Engineer: The target is a DUF1033 domain-containing protein from Bacillales: MYMYKIIYMKADYEPWWQFDGWEEYIVSTKQFDTEQQFQMALNHLLAQFRNKYEFEAHKNERFYAFWSEDECEFCEACDDDAQIYHGIIVLTPEAITR

The starting antibody Fv, numbered sequentially along each chain, is: VH: QVQLVESGGGVVQPGRSLRLSCAASGFTFSSYMMHWVRQAPGKGLEWVAVIGIIEGFEYYADSVKGRFTISRDNSKNTLYLQMNSLRAEDTAVYYCARALSSSSKAELALGIWGQGTMVTVSS VL: DIQMTQSPSTLSASVGDRVTITCRASQSVYKLLAWYQQKPGKAPKLLIYKASTLQSGVPLRFSGSGSGTEFTLTISSLQPDDFATYYCQQLYSGFTFGQGTKVEIK

The two are predicted to dock like this:
């Protein structure tokens, strides 16, 4: 039986890239036993993020990125500022059983 | 030796389909993001599509969205481009390319290129 | 989408000249920019990434600078091997190339 999960991460790239070491940027992970609990939590989180952040992108309803253009942090690897993204990763039994 | 070899190019009529392949060797194929880039005769480079490391990560240029599908088979170390509803404007050399690393956006630059395969779409 | 505009489109120069090619982005791409060289009938070759980091094996006469919306590729003393077409590419959102700059012998 596969659980429902919502992962929140904060990084200088969108969550769908999952570059090496991306797990280090996870801020929180929440698990849910039922689709109803999961969907309620996801809708609430997306509503909060849509209210808070100016821009959004998503892929396949599995990955969401939220950002504001003025939220940048210095990237030592880039020797420059980089855009900060608030990423949401959704795991459901249907997304995995394909 | 790190190598990318495209195949599957040819001459096709408008409205038909063609599938390109890119055979990869000399590196861990499943660990890298892969791209298709095309170049019409006498013209500049045009990025076509990228496929990520995890399932469901595909991104396309607007000019091909809805008609082309990028895919990969990690067990065969092969990248694919399925091209449907081909138009004369799709005539180009198609290159397969690999990012420098899977560590950051800055290293998505294309360090390894194939030789290209020619696709000609004409009546 | 982010548009990348190179200038000039064609540049005539002599061996030994200092050559500067510019690339302008329609919005900030930070330092997420690469430069490529392409000779006729060949695949492109990566020269520079992260705006200014030289790829391994690229001669030191090549350099890159810039951030945000304005970038330059400089060849400090043009050599015969450098007559080619040069492309910039942004890596911030999408992967858009500039239209190219052809460097020709004067």
């Amino acid at each position: 039986m596969y659980m429902y999960k919502i992962i929140y991460m904060k990084a200088d790239y969108e969550p769908w890239w999952q570059f090496d070491g991306w797990e280090e940027y996870i801020v929180s992970t929440k698990q849910f036993d039922t689709e109803q609990q999961f969907q309620m939590a996801l809708n609430h989180l997306l509503a909060q993020f849509r209210n808070k952040y100016e821009f959004e992108a998503h892929k396949n309803e599995r990955f969401y990125a939220f950002w504001s253009e003025d939220e940048c942090e210095f990237c030592e690897a880039c020797d420059d500022d980089a855009q900060i993204y608030h990423g949401i990763i959704v795991l459901t039994p249907e997304a995995i059983t394909r | 030796q790190v190598q990318l070899v495209e195949s599957g190019g040819g001459v096709v009529q408008p409205g038909r389909s063609l599938r390109l392949s890119c055979a990869a060797s000399g590196f861990t194929f499943s660990s890298y993001m892969m791209h298709w880039v095309r170049q019409a005769p006498g013209k500049g480079l045009e990025w076509v599509a990228v496929i990520g490391i995890i399932e469901g990560f595909e991104y396309y240029a607007d000019s091909v969205k809805g008609r082309f599908t990028i895919s990969r088979d990690n067990s065969k170390n092969t990248l694919y481009l399925q091209m449907n509803s081909l138009r004369a404007e799709d005539t180009a050399v198609y290159y397969c390319a690999r990012a420098l690393s899977s560590s950051s956006k800055a290293e998505l630059a294309l360090g390894i290129w194939g030789q290209g395969t020619m696709v000609t779409v004409s009546s | 989408d982010i548009q990348m505009t190179q200038s000039p489109s064609t540049l005539s120069a002599s061996v030994g000249d200092r050559v500067t090619i510019t690339c302008r982005a329609s919005q900030s791409v930070y330092k997420l920019l690469a430069w490529y060289q392409q000779k006729p009938g060949k695949a492109p070759k990566l020269l520079i990434y992260k705006a200014s980091t030289l790829q391994s094996g690229v001669p030191l006469r090549f350099s890159g600078s810039g951030s945000g919306t304005e970038f330059t590729l400089t060849i400090s003393s043009l050599q015969p091997d450098d007559f080619a077409t040069y492309y910039c590419q942004q890596l911030y959102s999408g992967f858009t190339f500039g239209q190219g700059t052809k460097v020709e012998i004067k």

Analyst: Every structure and change in binding described here is predicted, not measured.

Engineer: What does VH M33F/F57I do?

Analyst: It comes out ahead in the prediction and becomes the working design. VH F33 lies against target W17 and F19, as methionine did. VH I57 keeps target W16 but exchanges W17 for K59 and F63. Nearby, VH E58 and Y59 gain hydrogen bonds to target K59 and W16 respectively, while VH E55 loses its backbone bond to target R62. The loop may sit better, but neither replacement can be credited alone.

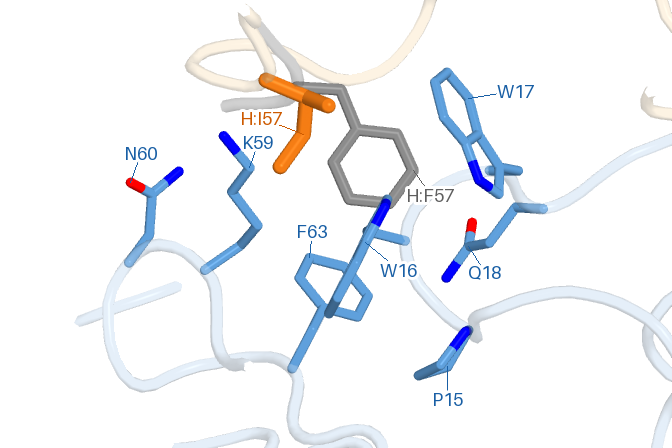
VH F57I, old side chain gray and new orange, with target residues including W16, K59 and F63 in blue. Only one of the repeated predictions is pictured each time, with dashes for its possible hydrogen bonds; the text goes by what most predictions agree on, which may be fewer bonds.

Engineer: And VH F33D?

Analyst: That ranks far lower, with no reliable binding pose. Phenylalanine and methionine both offer target W17 and F19 a nonpolar surface, whereas burying a charged aspartate against those rings is probably costly.

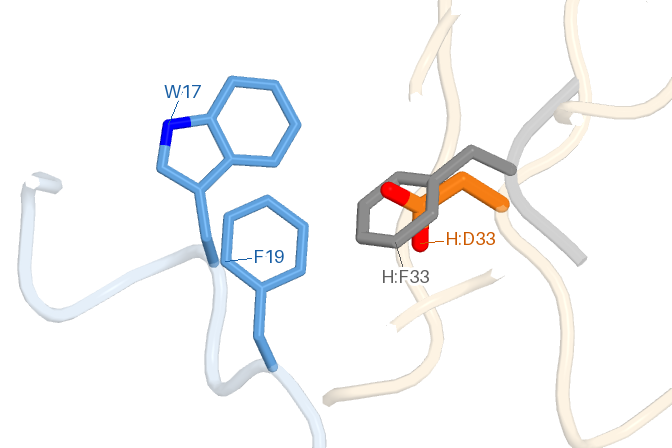
VH F33D beside target W17 and F19.

Engineer: How does VH I57N with VL K31Y fare?

Analyst: It finishes about level, so the working design stays. VH N57 trades packing against target W16, K59 and F63 for a hydrogen bond to the W16 backbone. VL Y31 meets target C78 instead of D79 and D80. Gains and losses may cancel.

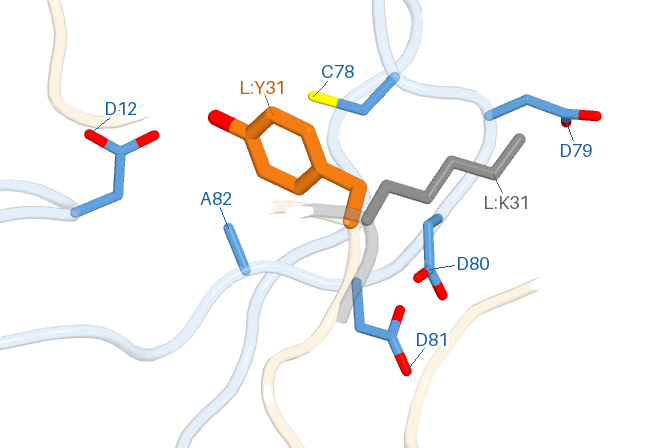
VL K31Y near target C78, D79 and D80.

Engineer: What about VL Y30I?

Analyst: The ranking hardly moves, and tyrosine stays. Its ring covers target C72, D81, A82 and Q83, while isoleucine shifts to C78 and D80. VL K31 also moves from target D79 and D80 to C78, suggesting this patch accepts different arrangements.

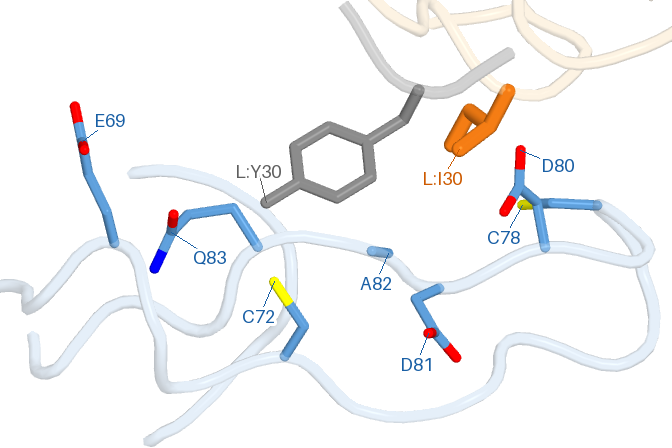
VL Y30I with target C72, C78 and D80 to Q83.

Engineer: What happens with VL Y92A?

Analyst: It ranks about the same and is not kept. Tyrosine hydrogen-bonds to target Q83 and Y85, and alanine only grazes Y85. Those bonds apparently add little, perhaps because water can replace them.

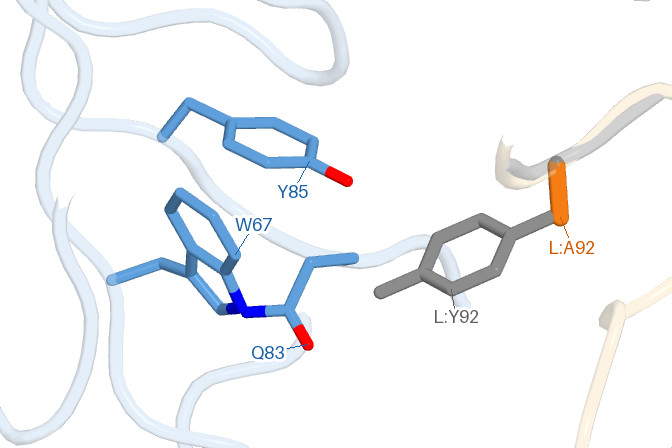
VL Y92A near target W67, Q83 and Y85.

Engineer: And VH S102G/L108R?

Analyst: This candidate falls far behind, without a dependable pose. Glycine removes the hydroxyl facing target D20 and may loosen the loop, while arginine puts charge where leucine rested on target W17 and F19. Either could be responsible.

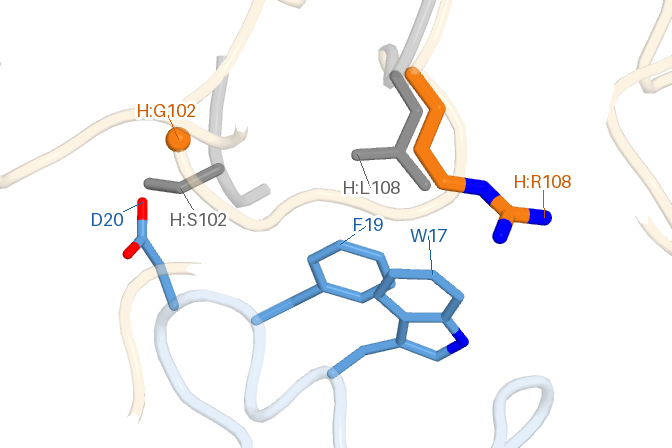
VH S102G/L108R laid onto the earlier design's pose, with target W17, F19 and D20.

Engineer: Where does VH I54V/S102N land?

Analyst: Roughly even with the working design, which stands. VH V54 still touches target Q18, and VH N102 preserves the backbone-to-backbone bond with target D20. The other bonds from VH S102 and S103 to that aspartate disappear, seemingly at little cost.

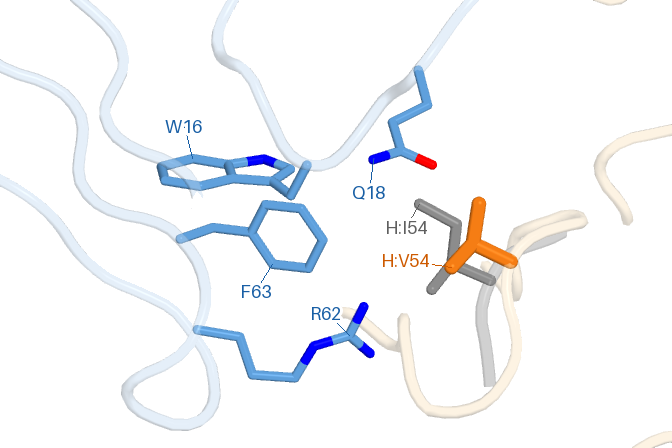
VH I54V near target W16, Q18, R62 and F63.

Engineer: What of VH L108T with VL Y30W?

Analyst: It ranks lower. The smaller, more polar VH T108 holds target F19 but loses W17. VL W30 keeps target C72, D81 and Q83 but not A82. Poorer cover of the aromatic patch is a plausible cause, though the replacements are not separated.

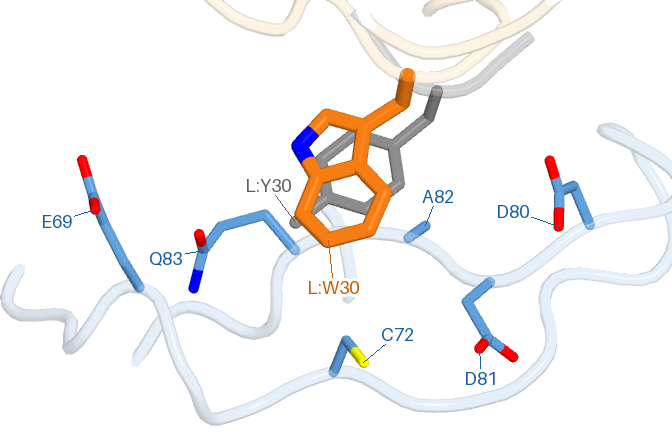
VL Y30W with target C72, D81, A82 and Q83.

Engineer: And VH S103T with VL Y92R?

Analyst: The prediction is essentially unchanged, and neither is adopted. VH T103 touches target D20 without serine's hydrogen bond, and VL R92 only brushes target Q83 and Y85. Again these polar contacts look dispensable.

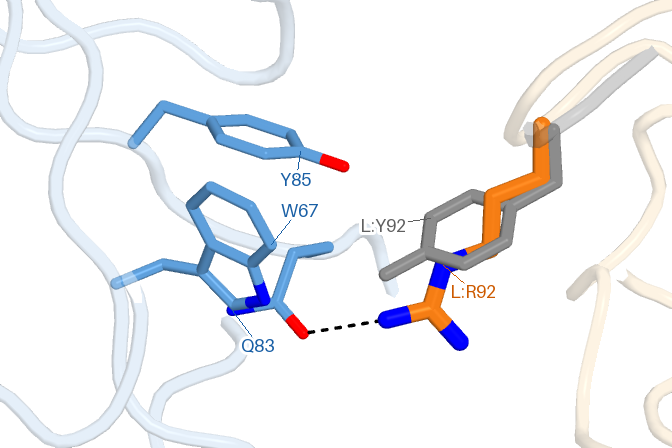
VL Y92R beside target W67, Q83 and Y85.

Engineer: How about VH K105Y with VL Y30F?

Analyst: The pair comes out behind. VH Y105 retains target Y13 and F19 and adds W17, but a hydrogen bond replaces the salt bridge to target E14. VL F30 loses target C72 and Q83. The lost charge pairing may outweigh the extra packing, although the VL replacement could contribute.

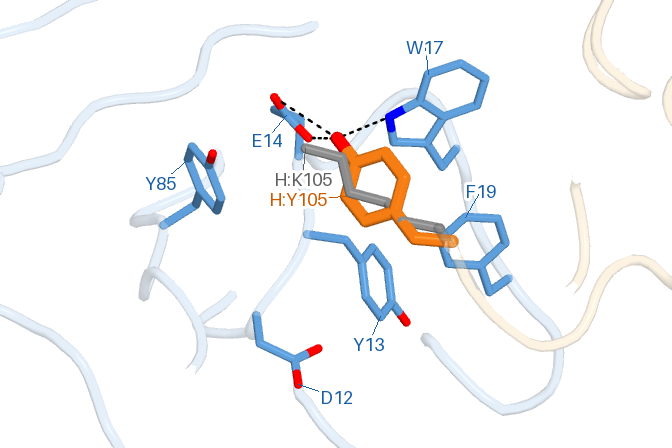
VH K105Y among target Y13, E14, W17 and F19.

Engineer: What does VH I57T/Y59K give?

Analyst: A lower ranking. Both new side chains touch only target W17, giving up the old pair's contacts with target W16, K59 and F63. VH G56 also loses its backbone bond to target N60. Placing a lysine near target K59 may be unfavorable too.

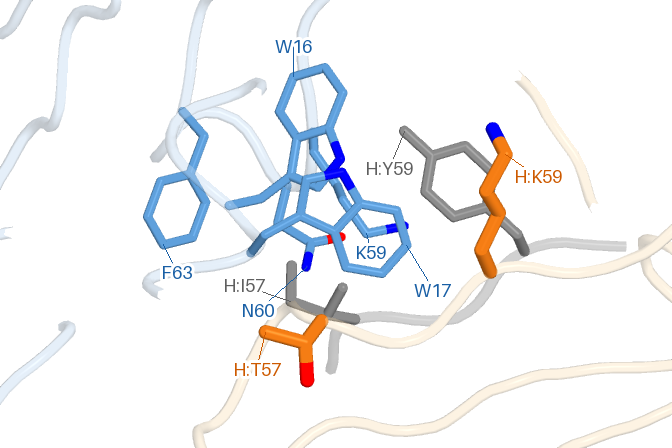
VH I57T/Y59K with target W16, W17, K59, N60 and F63.

Engineer: And VH L108K with VL Y30F?

Analyst: It comes out far behind, and no pose is trustworthy enough to read contacts from. As with arginine, I suspect the charge at VH 108, facing target W17 and F19, but its effect is not isolated.

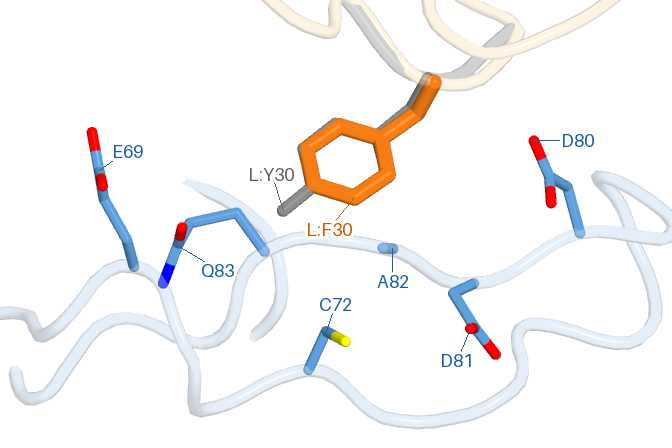
VL Y30F laid onto the earlier design's pose, with target C72, D81, A82 and Q83.

Engineer: How does VL Y30W/S93H do?

Analyst: It ranks far higher and becomes the working design. VL W30 spans target C72, D81, A82 and Q83, as tyrosine did. Where serine had no steady partner, VL H93 leans on target W67 and hydrogen-bonds to Y85. VH K105 also gains a bond to target Y85, while VL Y92 loses its own, and VL K31 releases the target D79 backbone. Histidine's polar ring plausibly suits this spot, but the gain belongs to the pair.

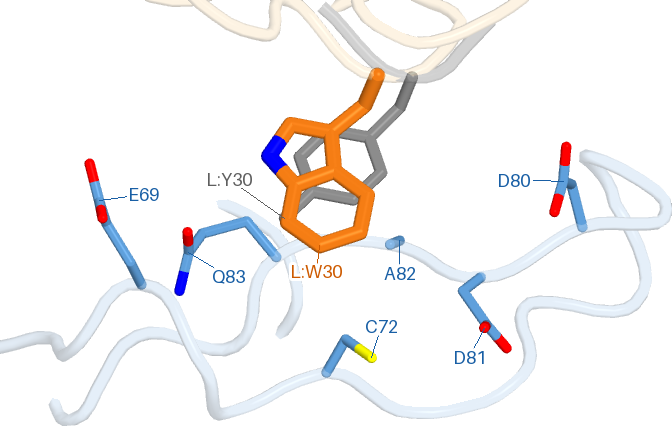
VL Y30W beside target C72, D81, A82 and Q83.

Engineer: What about VH K105M/L108M?

Analyst: That candidate ranks lower. Both methionines contact target W17 and F19, so VH 108 keeps its partners. VH 105, however, loses target Y13, the E14 salt bridge and the Y85 hydrogen bond, making the missing lysine the likelier cause.

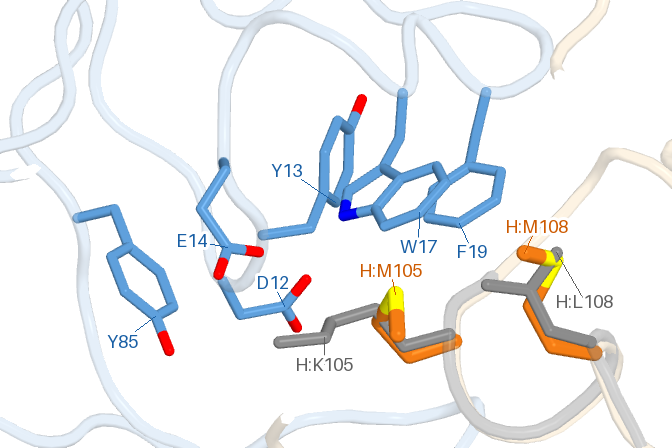
VH K105M/L108M with target Y13, E14, W17, F19 and Y85.

Engineer: And VH Y59F?

Analyst: It comes out ahead and is carried forward. The ring stays against target W16 and W17 and also reaches target K59, while the hydrogen bond to W16 goes. Perhaps that bond did not repay the cost of stripping water from the hydroxyl.

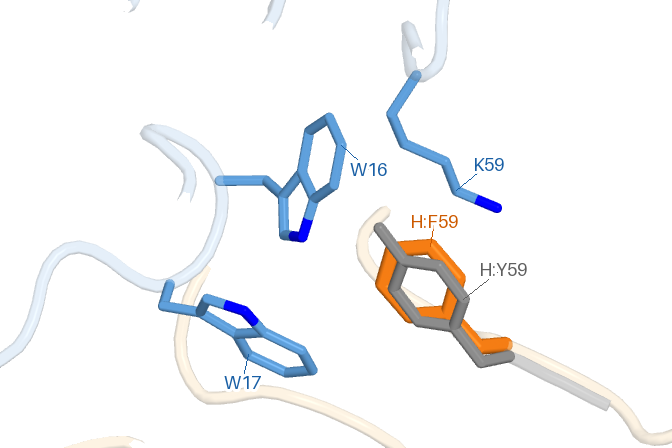
VH Y59F beside target W16, W17 and K59.

Engineer: What does VH E58D change?

Analyst: Very little in the ranking, so glutamate stays. Aspartate keeps the backbone bond to target K59 and adds a salt bridge with it. The contacts do not explain why this brings no gain.

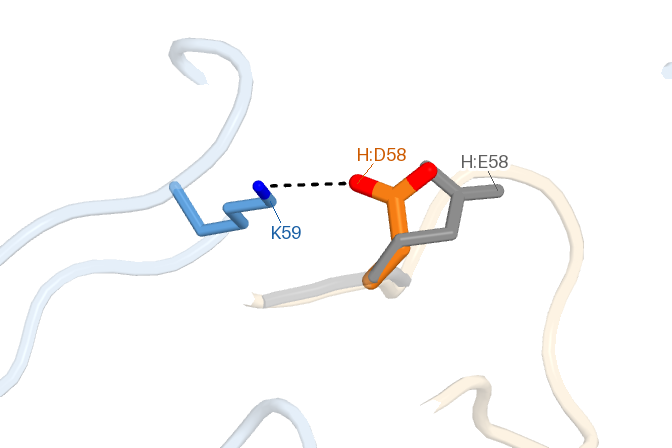
VH E58D with target K59.

Engineer: How does VL H93F/F95H fare?

Analyst: The prediction puts it far behind. VL F93 holds neither target W67 nor Y85, and VL H95 scarcely reaches target W17, where phenylalanine sat. Hydrogen bonds from VH K105 to target Y85 and VL Y92 to target Q83 vanish too. Polar and nonpolar rings seem not to be interchangeable here, though either replacement could dominate.

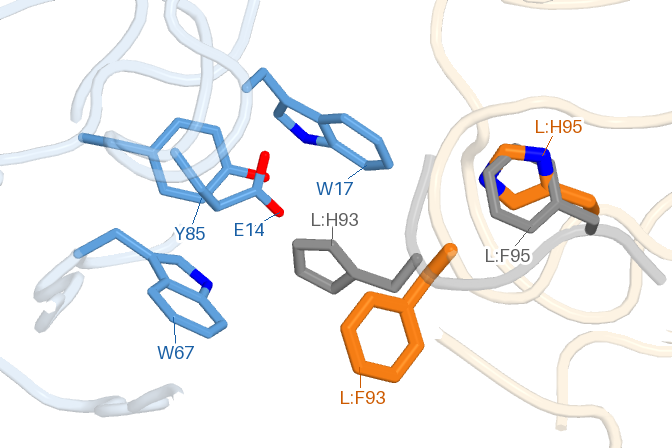
VL H93F/F95H with target E14, W17, W67 and Y85.

Engineer: And VH S103K with VL K31Y?

Analyst: It is about level and is not adopted. VH K103 rests against target D20 instead of hydrogen-bonding. VL Y31 trades a salt bridge with target D80 for packing along C78, D80 and A82, and VL S67 loses its bond to target D80. Packing may offset the polar losses.

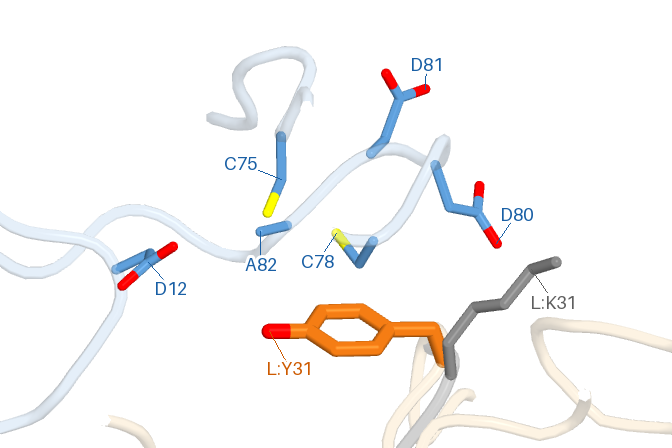
VL K31Y near target C78, D80 and A82.

Engineer: Which design is best overall?

Analyst: The one carrying VH M33F/F57I/Y59F and VL Y30W/S93H. It ranks far higher than the start, with a confidently predicted interface: VH: QVQLVESGGGVVQPGRSLRLSCAASGFTFSSYFMHWVRQAPGKGLEWVAVIGIIEGIEFYADSVKGRFTISRDNSKNTLYLQMNSLRAEDTAVYYCARALSSSSKAELALGIWGQGTMVTVSS VL: DIQMTQSPSTLSASVGDRVTITCRASQSVWKLLAWYQQKPGKAPKLLIYKASTLQSGVPLRFSGSGSGTEFTLTISSLQPDDFATYYCQQLYHGFTFGQGTKVEIK

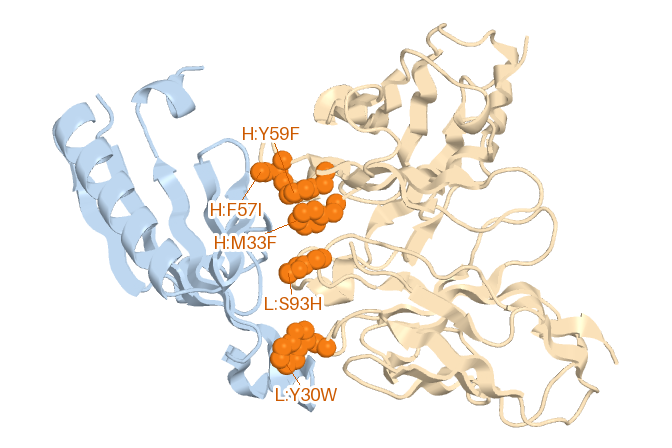
The whole final complex, target pale blue and binder pale orange, with side chains that differ from the start as orange spheres.

Engineer: What does this target want from a binder?

Analyst: The predictions favor nonpolar cover for target W16, W17 and F19, supplied by phenylalanines at VH 33, VH 59 and VL 95 and leucine at VH 108. Alongside, they favor lysine at VH 105 for target E14 and Y85, histidine at VL 93 for target W67 and Y85, and, together with it, tryptophan at VL 30 across target C72 and D81 to Q83. Much of this is inferred from paired replacements.

VH 54, 58 and 103 and VL 31 and 92 tolerate the replacements tried, and an extra salt bridge need not help. The predictions argue against charge at VH 33 or 108, removing the VH 105 lysine, and exchanging the rings at VL 93 and 95.